Researcher: The target is the sugar-specific transcriptional regulator TrmB: MITQQKPAVDIPTDLRSPQAKLIYLFLSMNGTTSISELQDGLNMKKISLYSILKTLEKDDMVSKDGERYALA

The starting antibody Fv, numbered sequentially along each chain, is: VH: QVQLVQSGAEVKKPGSSVKVSCKASGGTSSNVRYSWVRQAPGQGLEYLGWIIALDGLIKYNEKFKGRVTITADKSTSTAYMELSSLRSEDTAVYYCARRDYGMSSSGGGADYWGQGTMVTVSS VL: DVVMTQSPLSLPVTLGQPASISCRSSQSFSSSDDLSYFYWFQQRPGQSPRRLIYKLSNLDSGVPDRFSGSGSGTDFTLKISRVEAEDVGVYYCMQRLQEPRTFGQGTKLEIK

In silico complex, binder last:
């Protein structure tokens, strides 16, 4: 197997953005969370969170439930 | 790598309930979605709903008006679908499907389907 | 619910010839982002369905490159460049633009 840089958990290899990887990992650790919880936990601007979450929804990796997001 | 094995065919009377199981083997992903899709004889495919195994988030097709209950048991890697107040038009093959987002995913996830469970509702 | 309408419903094809299946959506996939919510599924005789094409044009694992998907707006097409015996079955388009996810009524591909 090639590298020690392989993610320790089930993170899709085609997530290229460090921010997308952080959001995915946060959701895998914390379960369904709100945009505010993501902002507080990751110290990311809401506009960035919404943009990345939209991309994850397009990939069917995240599902929105009201104002909360869960890994799909 | 993942196999989904569903419970056997069932014959039911109108007004009763059926619970179909879907056991996964070989999978190690913690973040998986189980979906239930049915196919009436000679008809197309219809979604019933889905569940995310990790935290139990569920979406149902409102067409079934609360007659469908979807659950998952993480310890046994088994998903369940229960359909109550059965009618003759519920006669169908019921499929479970599972999507895994693992390291080998290409952004679409790995797609697995069970063999289907024939449910016949007759008086 | 979004209605997906396929044509033709029955498609007899000679081996080695091309095949084309159309799917029309009752709701427009208005942006390029929306195209990520369009899928094709295949169901061979006596088998469970399987995902064939995801996010409009991406072939699933193990799907030969004679299959292709395209489309925009409300009109989508699945093409098989040269039909082989293993391609017999029913093909379904699917949308997840809105819940519930819905399938087309199916196109049965048969060898003449």
């Amino acid at each position: 197997m090639i590298t020690q840089q392989k993610p320790a958990v089930d993170i899709p290899t085609d997530l290229r953005s460090p921010q997308a990887k952080l959001i995915y990992l946060f959701l895998s650790m914390n379960g369904t969370t709100s945009i505010s919880e993501l902002q507080d936990g990751l110290n990311m601007k809401k506009i960035s969170l919404y943009s990345i979450l939209k991309t994850l929804e397009k990939d069917d990796m995240v599902s929105k439930d009201g104002e909360r997001y869960a890994l799909a | 790598q993942v196999q989904l094995v569903q419970s056997g065919a069932e014959v039911k009377k109108p007004g009763s309930s059926v619970k179909v199981s879907c056991k996964a083997s070989g999978g190690t992903s913690s973040n998986v979605r189980y979906s239930w899709v049915r196919q009436a004889p000679g008809q197309g495919l219809e979604y019933l709903g889905w569940i995310i195994a990790l935290d139990g988030l569920i979406k149902y097709n409102e067409k079934f008006k609360g007659r469908v209950t979807i659950t998952a048991d993480k310890s046994t890697s088994t998903a369940y679908m229960e359909l109550s107040s059965l009618r003759s038009e519920d006669t169908a093959v019921y499929y479970c499907a599972r999507r895994d987002y693992g390291m080998s995913s290409s952004g679409g996830g790995a797609d697995y389907w069970g063999q289907g469970t024939m449910v016949t509702v007759s008086s | 619910d979004v209605v997906m309408t396929q044509s033709p419903l029955s498609l007899p094809v000679t081996l080695g010839q091309p095949a084309s299946i159309s799917c029309r959506s009752s709701q427009s996939f208005s942006s390029s982002d929306d195209l990520s919510y369009f899928y094709w599924f295949q169901q061979r005789p006596g088998q469970s369905p399987r995902r064939l094409i995801y996010k409009l044009s991406n072939l699933d694992s193990g799907v030969p490159d004679r299959f292709s998907g395209s489309g925009s707006g409300t009109d989508f097409t699945l093409k098989i460049s040269r039909v082989e015996a293993e391609d017999v079955g029913v093909y379904y388009c699917m949308q997840r633009l809105q819940e519930p996810r819905t399938f087309g009524q199916g196109t049965k591909l048969e060898i003449k």

Modeller: All structures and effects here are computed predictions, with no laboratory measurement behind them.

Researcher: Heavy-chain Asp55 hydrogen-bonds to target Thr32, and the backbone of heavy-chain Gly107 to target Asp14. Explain what D55S with G107Q does to binding.

Modeller: The pair enhances predicted binding and becomes the baseline. Ser55 only grazes target Leu71 and Gln107 has no stable contact, while heavy-chain Ser105 gains a hydrogen bond to target Asp14. These contacts don't clearly explain the improvement.

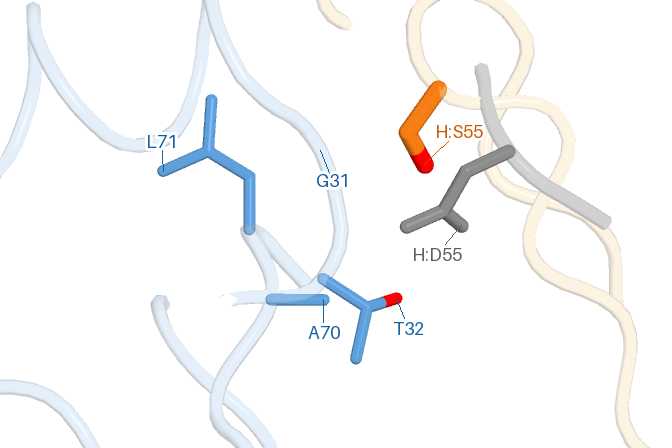
Heavy-chain D55S is shown with the old side chain gray, the new one orange, and target Gly31, Thr32, Ala70 and Leu71 blue. Each close-up shows one of several predicted models, with close polar atoms joined by dashes; only those that persist from model to model count as bonds in the text.

Researcher: Heavy-chain Ser30 brushes target Ala8 and Val9, and heavy-chain Trp50 brushes target Ser63. Is S30K with W50T expected to increase affinity?

Modeller: No; a decrease is expected, so the baseline stays. The binder shifts, and Lys30's backbone and both its neighbours hydrogen-bond to target Asp10. Thr50 has no lasting contact, and two salt bridges disappear: heavy-chain Arg33 to target Asp60, and heavy-chain Lys59 to target Asp65. The new bonds probably cannot repay that loss.

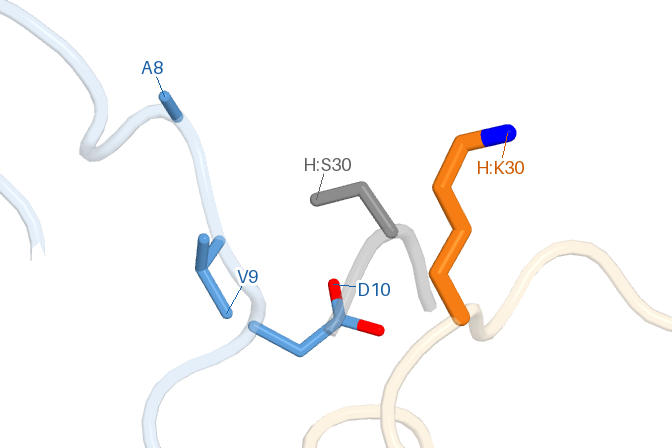
Heavy-chain S30K is shown beside target Ala8, Val9 and Asp10.

Researcher: Heavy-chain Arg33 forms a salt bridge with target Asp60 and, like heavy-chain Ile52, rests against target Ala72. Light-chain Asp33 pairs with target Lys58 and touches Lys54. Tell me if heavy-chain R33S and I52L with light-chain D33N compromise binding.

Modeller: Yes, predicted binding is severely compromised, and no reliable arrangement of the complex emerges. Neutralizing two salt-bridge partners is a plausible cause, though the three mutations can't be separated.

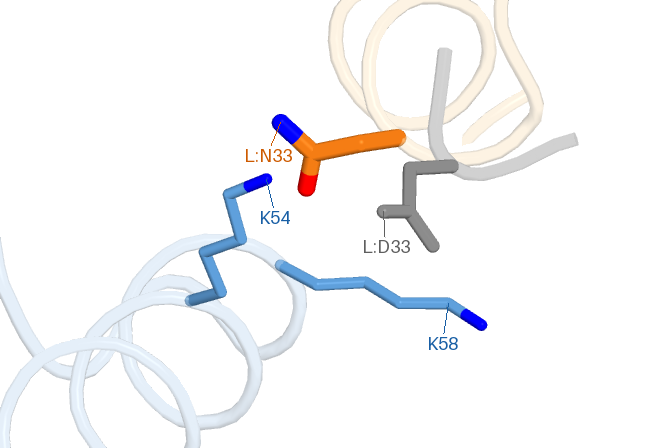
Light-chain D33N is shown beside target Lys54 and Lys58.

Researcher: Light-chain Tyr37 lies against target Lys58, and heavy-chain Trp50 skims target Ser63. Is binding diminished in the variant with heavy-chain W50F and light-chain Y37D?

Modeller: Yes, greatly diminished in the prediction, with the binder's placement uncertain. An aromatic ring can cover the hydrocarbon stem of a lysine, which a short aspartate probably cannot. The smaller ring at heavy-chain 50 may also contribute.

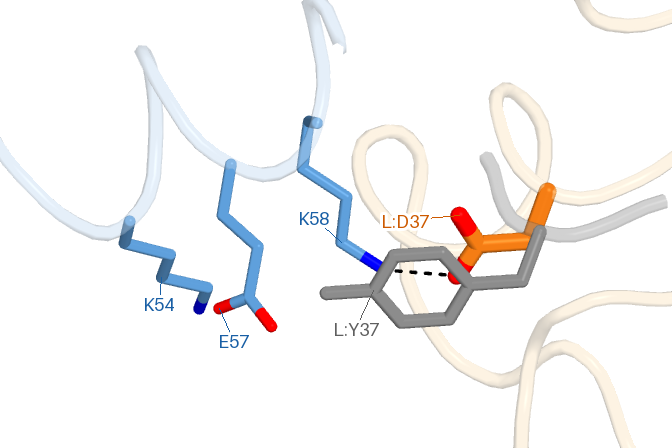
Light-chain Y37D is shown with target Lys54, Glu57 and Lys58.

Researcher: Light-chain Arg96, in CDR-L3, pairs with target Asp60 and hydrogen-bonds to the target backbone at Glu57 and Lys58. Light-chain Asp33 pairs with that same lysine. True or false: light-chain D33Y with R96Y makes a weaker binder.

Modeller: True, it is predicted to become far weaker, and its contacts can't be trusted. Tyrosine supplies neither charge, so both salt bridges are presumably lost.

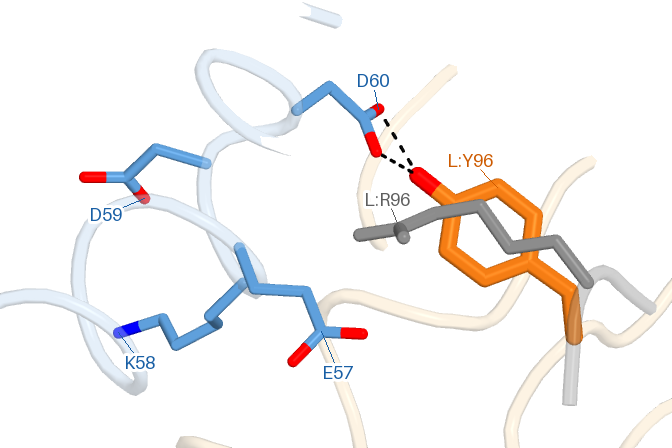
Light-chain R96Y is shown with target Glu57 through Asp60.

Researcher: Heavy-chain Asn31 hydrogen-bonds to target Tyr24 and touches Val9 and Leu71. Heavy-chain Lys59 pairs with target Asp65, and light-chain Tyr39 grazes target Asp60. Explain what heavy-chain N31L and K59H with light-chain Y39W do to binding.

Modeller: They sharply impair modelled binding, leaving no dependable pose. Leucine's side chain can't hydrogen-bond, histidine is mostly neutral, and tryptophan might crowd target Asp60. Any of these could be responsible.

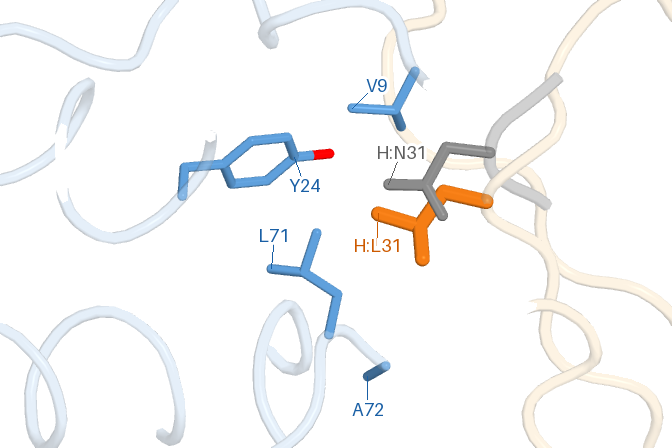
Heavy-chain N31L is shown among target Val9, Tyr24, Leu71 and Ala72.

Researcher: Heavy-chain Ser55 just reaches target Leu71, while light-chain Asp33 and Tyr37 both hold target Lys58. Is heavy-chain S55D with light-chain D33S and Y37F expected to increase affinity?

Modeller: No; a large decrease is expected, and the docking is unclear. The starting design docks with aspartate at heavy-chain 55, so suspicion falls more on the charge and hydroxyl removed beside target Lys58.

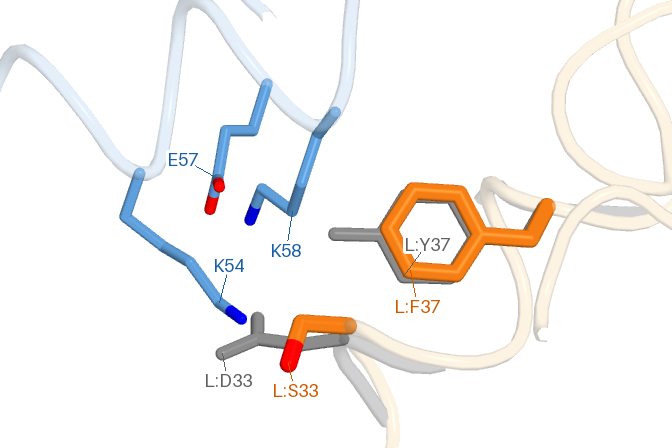
Light-chain D33S and Y37F are laid onto the baseline pose beside target Lys54, Glu57 and Lys58.

Researcher: Heavy-chain Gly102, in CDR-H3, lightly touches target Asp10, Ile11 and Pro12, and heavy-chain Arg33 meets target Asp60 and Ala72. Tell me if R33I with G102H compromises binding.

Modeller: Yes, predicted binding suffers badly, with no convincing placement. Isoleucine cannot pair with a carboxylate, and histidine may not fit where the loop had no side chain.

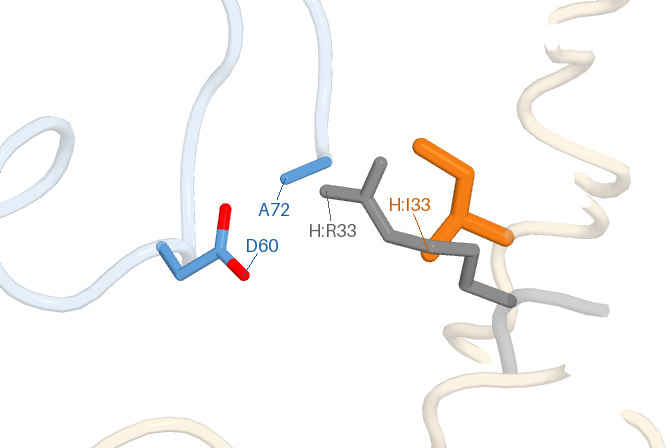
Heavy-chain R33I is shown beside target Asp60 and Ala72.

Researcher: Heavy-chain Asn31 contacts target Val9, Tyr24 and Leu71, and heavy-chain Met103 grazes target Pro12. Is binding diminished in the N31T and M103K variant?

Modeller: No; predicted binding is greatly enhanced, and this becomes the baseline. Thr31 gives up the hydrogen bond to target Tyr24 but nestles against Val9, Leu71 and Ala72. Lys103 hydrogen-bonds through its backbone to target Thr13, and heavy-chain Arg33 trades its contact with target Ala72 for a bond to the Asp60 backbone. CDR-H3 may be better seated, with lysine suiting this acidic stretch of target, but neither mutation is tested alone.

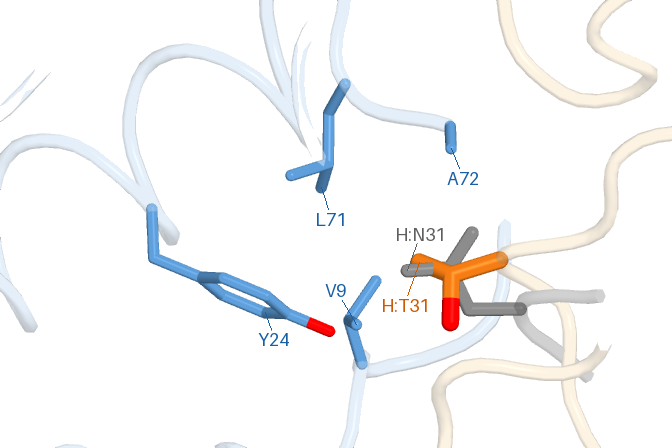
Heavy-chain N31T is shown among target Val9, Tyr24, Leu71 and Ala72.

Researcher: Light-chain Arg96 and Arg101 both form salt bridges with target Asp60. True or false: R96M with R101H makes a weaker binder.

Modeller: True, it is computed to be much weaker, without a trustworthy pose. Methionine keeps much of arginine's length and histidine some polarity, but neither offers a dependable positive charge, which target Asp60 appears to need.

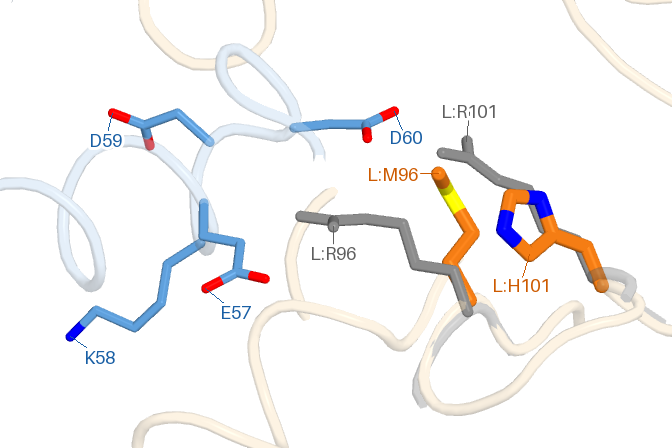
Light-chain R96M and R101H are laid onto the baseline pose beside target Glu57 through Asp60.

Researcher: Heavy-chain Arg33 and Arg99 also pair with target Asp60, and Arg33 hydrogen-bonds to its backbone and to target Ser63. Explain what R33Y with R99N does to binding.

Modeller: It strongly impairs predicted binding, and the new contacts are unresolved. Both replacements can hydrogen-bond, which suggests that polarity is not enough without arginine's charge and reach.

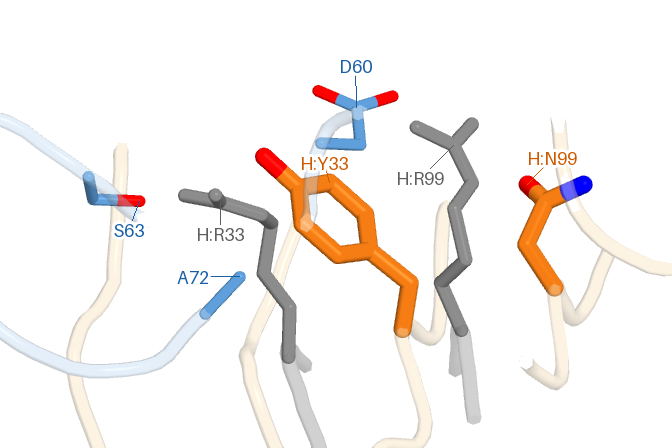
Heavy-chain R33Y and R99N are shown with target Asp60, Ser63 and Ala72.

Researcher: Heavy-chain Gly102 skims target Asp10 through Pro12, and light-chain Tyr37 leans on target Lys58. Is G102V with Y37N expected to increase affinity?

Modeller: No; a steep decrease is expected, and the binder docks differently. Val102 has no persistent contact, and Asn37 only brushes target Thr55 and Lys58. Losing the ring may loosen the hold on that lysine, while branched valine may distort CDR-H3.

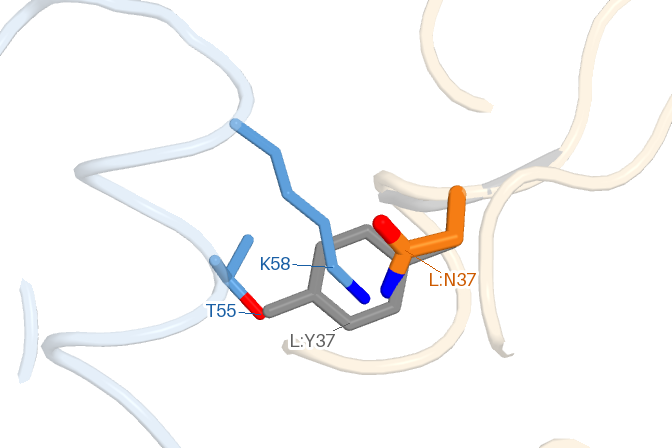
Light-chain Y37N is shown near target Thr55 and Lys58, with the baseline laid onto the variant's pose.

Researcher: Heavy-chain Val32 hardly reaches target Ala72, while light-chain Arg96 holds target Glu57, Lys58 and Asp60. Tell me if V32A with R96L compromises binding.

Modeller: Yes, heavily, according to the prediction, which settles on no reliable pose. Leucine can make neither arginine's salt bridge nor its hydrogen bonds. That is the likelier cause, although alanine could also unsettle CDR-H1.

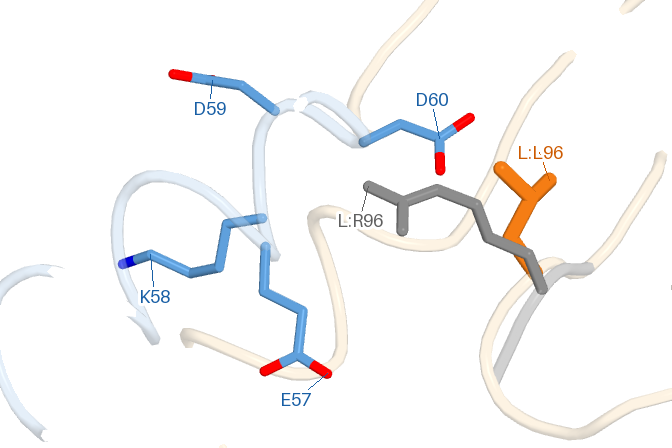
Light-chain R96L is laid onto the baseline pose beside target Glu57 through Asp60.

Researcher: Heavy-chain Thr31 and Ile52 both touch target Leu71 and Ala72, with Thr31 also reaching target Val9. Heavy-chain Gln107 grazes target Asp14. Is binding diminished in the T31N, I52N and Q107G variant?

Modeller: No; modelled binding is enhanced, and all three enter the baseline. Asn31 regains its bond to target Tyr24, Asn52 keeps isoleucine's contacts, and Gly107 has no stable partner. Heavy-chain Arg33 moves a hydrogen bond from target Ser63 to the Ala72 backbone. It and heavy-chain Trp50 now lie against that alanine, which heavy-chain Tyr101 leaves.

Two mutations restore starting residues, so a better fit around Asn52 is a reasonable guess. The reversions also hint that heavy-chain D55S and M103K mattered more than their earlier companions.

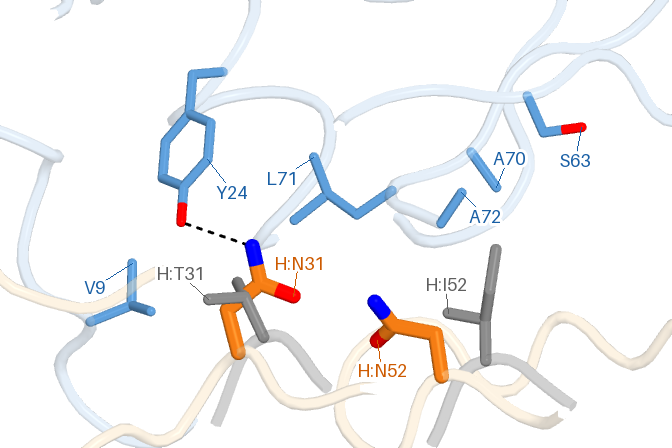
Heavy-chain T31N and I52N are shown with target Val9, Tyr24, Ser63, Leu71 and Ala72.

Researcher: Heavy-chain Asn52 touches target Leu71 and Ala72, and heavy-chain Ser55 now hydrogen-bonds to that leucine's backbone. Light-chain Arg96 still holds target Asp60 and the nearby backbone. True or false: N52H, S55K and R96K together make a weaker binder.

Modeller: True, far weaker in the prediction, with no credible docking. Lysine keeps the charge at light-chain 96 but lacks arginine's forked tip, which can bond to several partners at once. The two larger heavy-chain residues might equally crowd target Leu71.

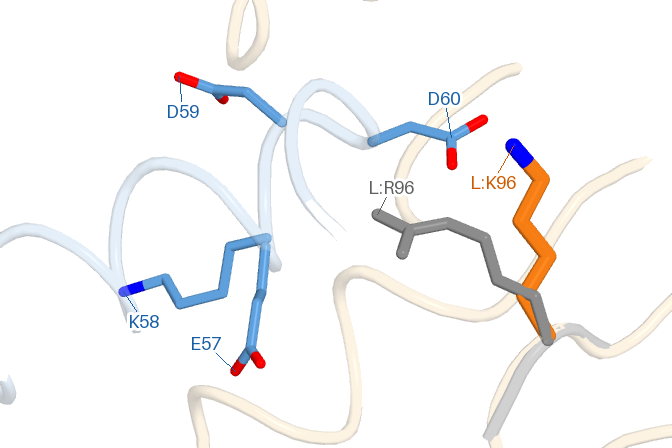
Light-chain R96K is laid onto the baseline pose beside target Glu57 through Asp60.

Researcher: Heavy-chain Tyr101 rests on target Asp60 and Met61 and hydrogen-bonds to the Asp60 backbone. Heavy-chain Ser105 brushes target Pro12, Asp14 and Met61, and light-chain Ser36 touches target Lys58. Explain what Y101F, S105P and S36G do to binding.

Modeller: They leave predicted binding about unchanged, so the baseline stays. Phe101 loses the hydrogen bond, and it and Gly36 make only faint contacts. Pro105 settles against target Pro12, Tyr24 and Met61, which, with small gains elsewhere, may offset the losses.

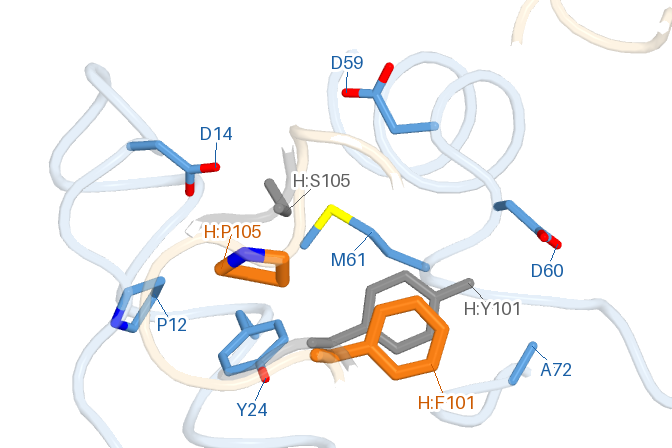
Heavy-chain S105P and Y101F are shown with target Pro12, Asp14, Tyr24, Asp60 and Met61.

Researcher: Light-chain Ser30 has no regular target contact, while heavy-chain Tyr101 meets target Asp60 and Met61. Is heavy-chain Y101F with light-chain S30G expected to increase affinity?

Modeller: No; essentially no change is expected, and the baseline stands. Phe101 lies against target Met61 and Ala72, and Gly30 remains unengaged. The tyrosine hydroxyl seems dispensable, though new hydrogen bonds from heavy-chain Ser30 and Ser104 to target Ala8 and Asp14, respectively, may compensate.

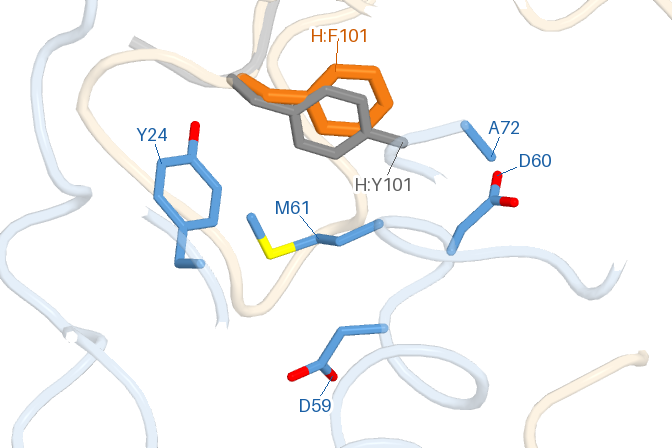
Heavy-chain Y101F is shown with target Tyr24, Asp59, Asp60, Met61 and Ala72.

Researcher: Which variant ranks highest overall?

Modeller: The one carrying heavy-chain I52N, D55S and M103K, predicted to bind far better than the start: VH: QVQLVQSGAEVKKPGSSVKVSCKASGGTSSNVRYSWVRQAPGQGLEYLGWINALSGLIKYNEKFKGRVTITADKSTSTAYMELSSLRSEDTAVYYCARRDYGKSSSGGGADYWGQGTMVTVSS VL: DVVMTQSPLSLPVTLGQPASISCRSSQSFSSSDDLSYFYWFQQRPGQSPRRLIYKLSNLDSGVPDRFSGSGSGTDFTLKISRVEAEDVGVYYCMQRLQEPRTFGQGTKLEIK

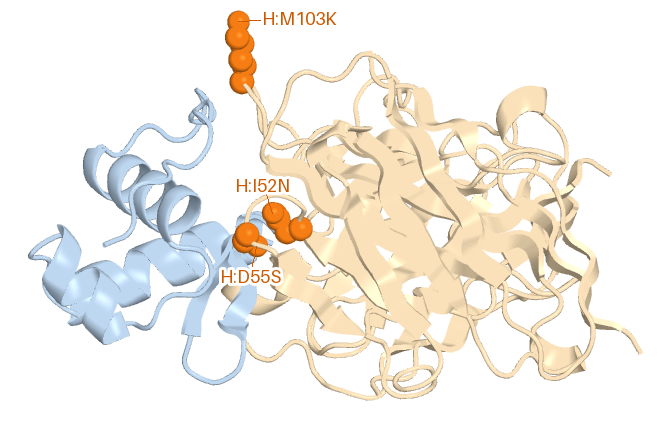
The whole final complex is shown with the target pale blue, the binder pale orange, and side chains that differ from the start as orange spheres.

Researcher: What does this target want from a binder?

Modeller: The predictions favor four arginines around target Asp60: heavy-chain 33 and 99, and light-chain 96 and 101. Beside them, target Lys58 suits an acid at light-chain 33 and tyrosine at light-chain 37. Lysines at heavy-chain 59 and light-chain 55 pair with target Asp65 and Asp59, respectively.

Near target Leu71 and Ala72, they favor compact polar residues, heavy-chain Asn52 and Ser55, alongside Trp50. In CDR-H3, they favor either tyrosine or phenylalanine at 101, glycine at 102, and lysine at 103, whose backbone meets target Thr13.

Because every variant combines mutations, these preferences are inferences. Still, the predictions consistently argue against replacing the central arginines, stripping the acid or tyrosine from beside target Lys58, or adding bulk at heavy-chain 102.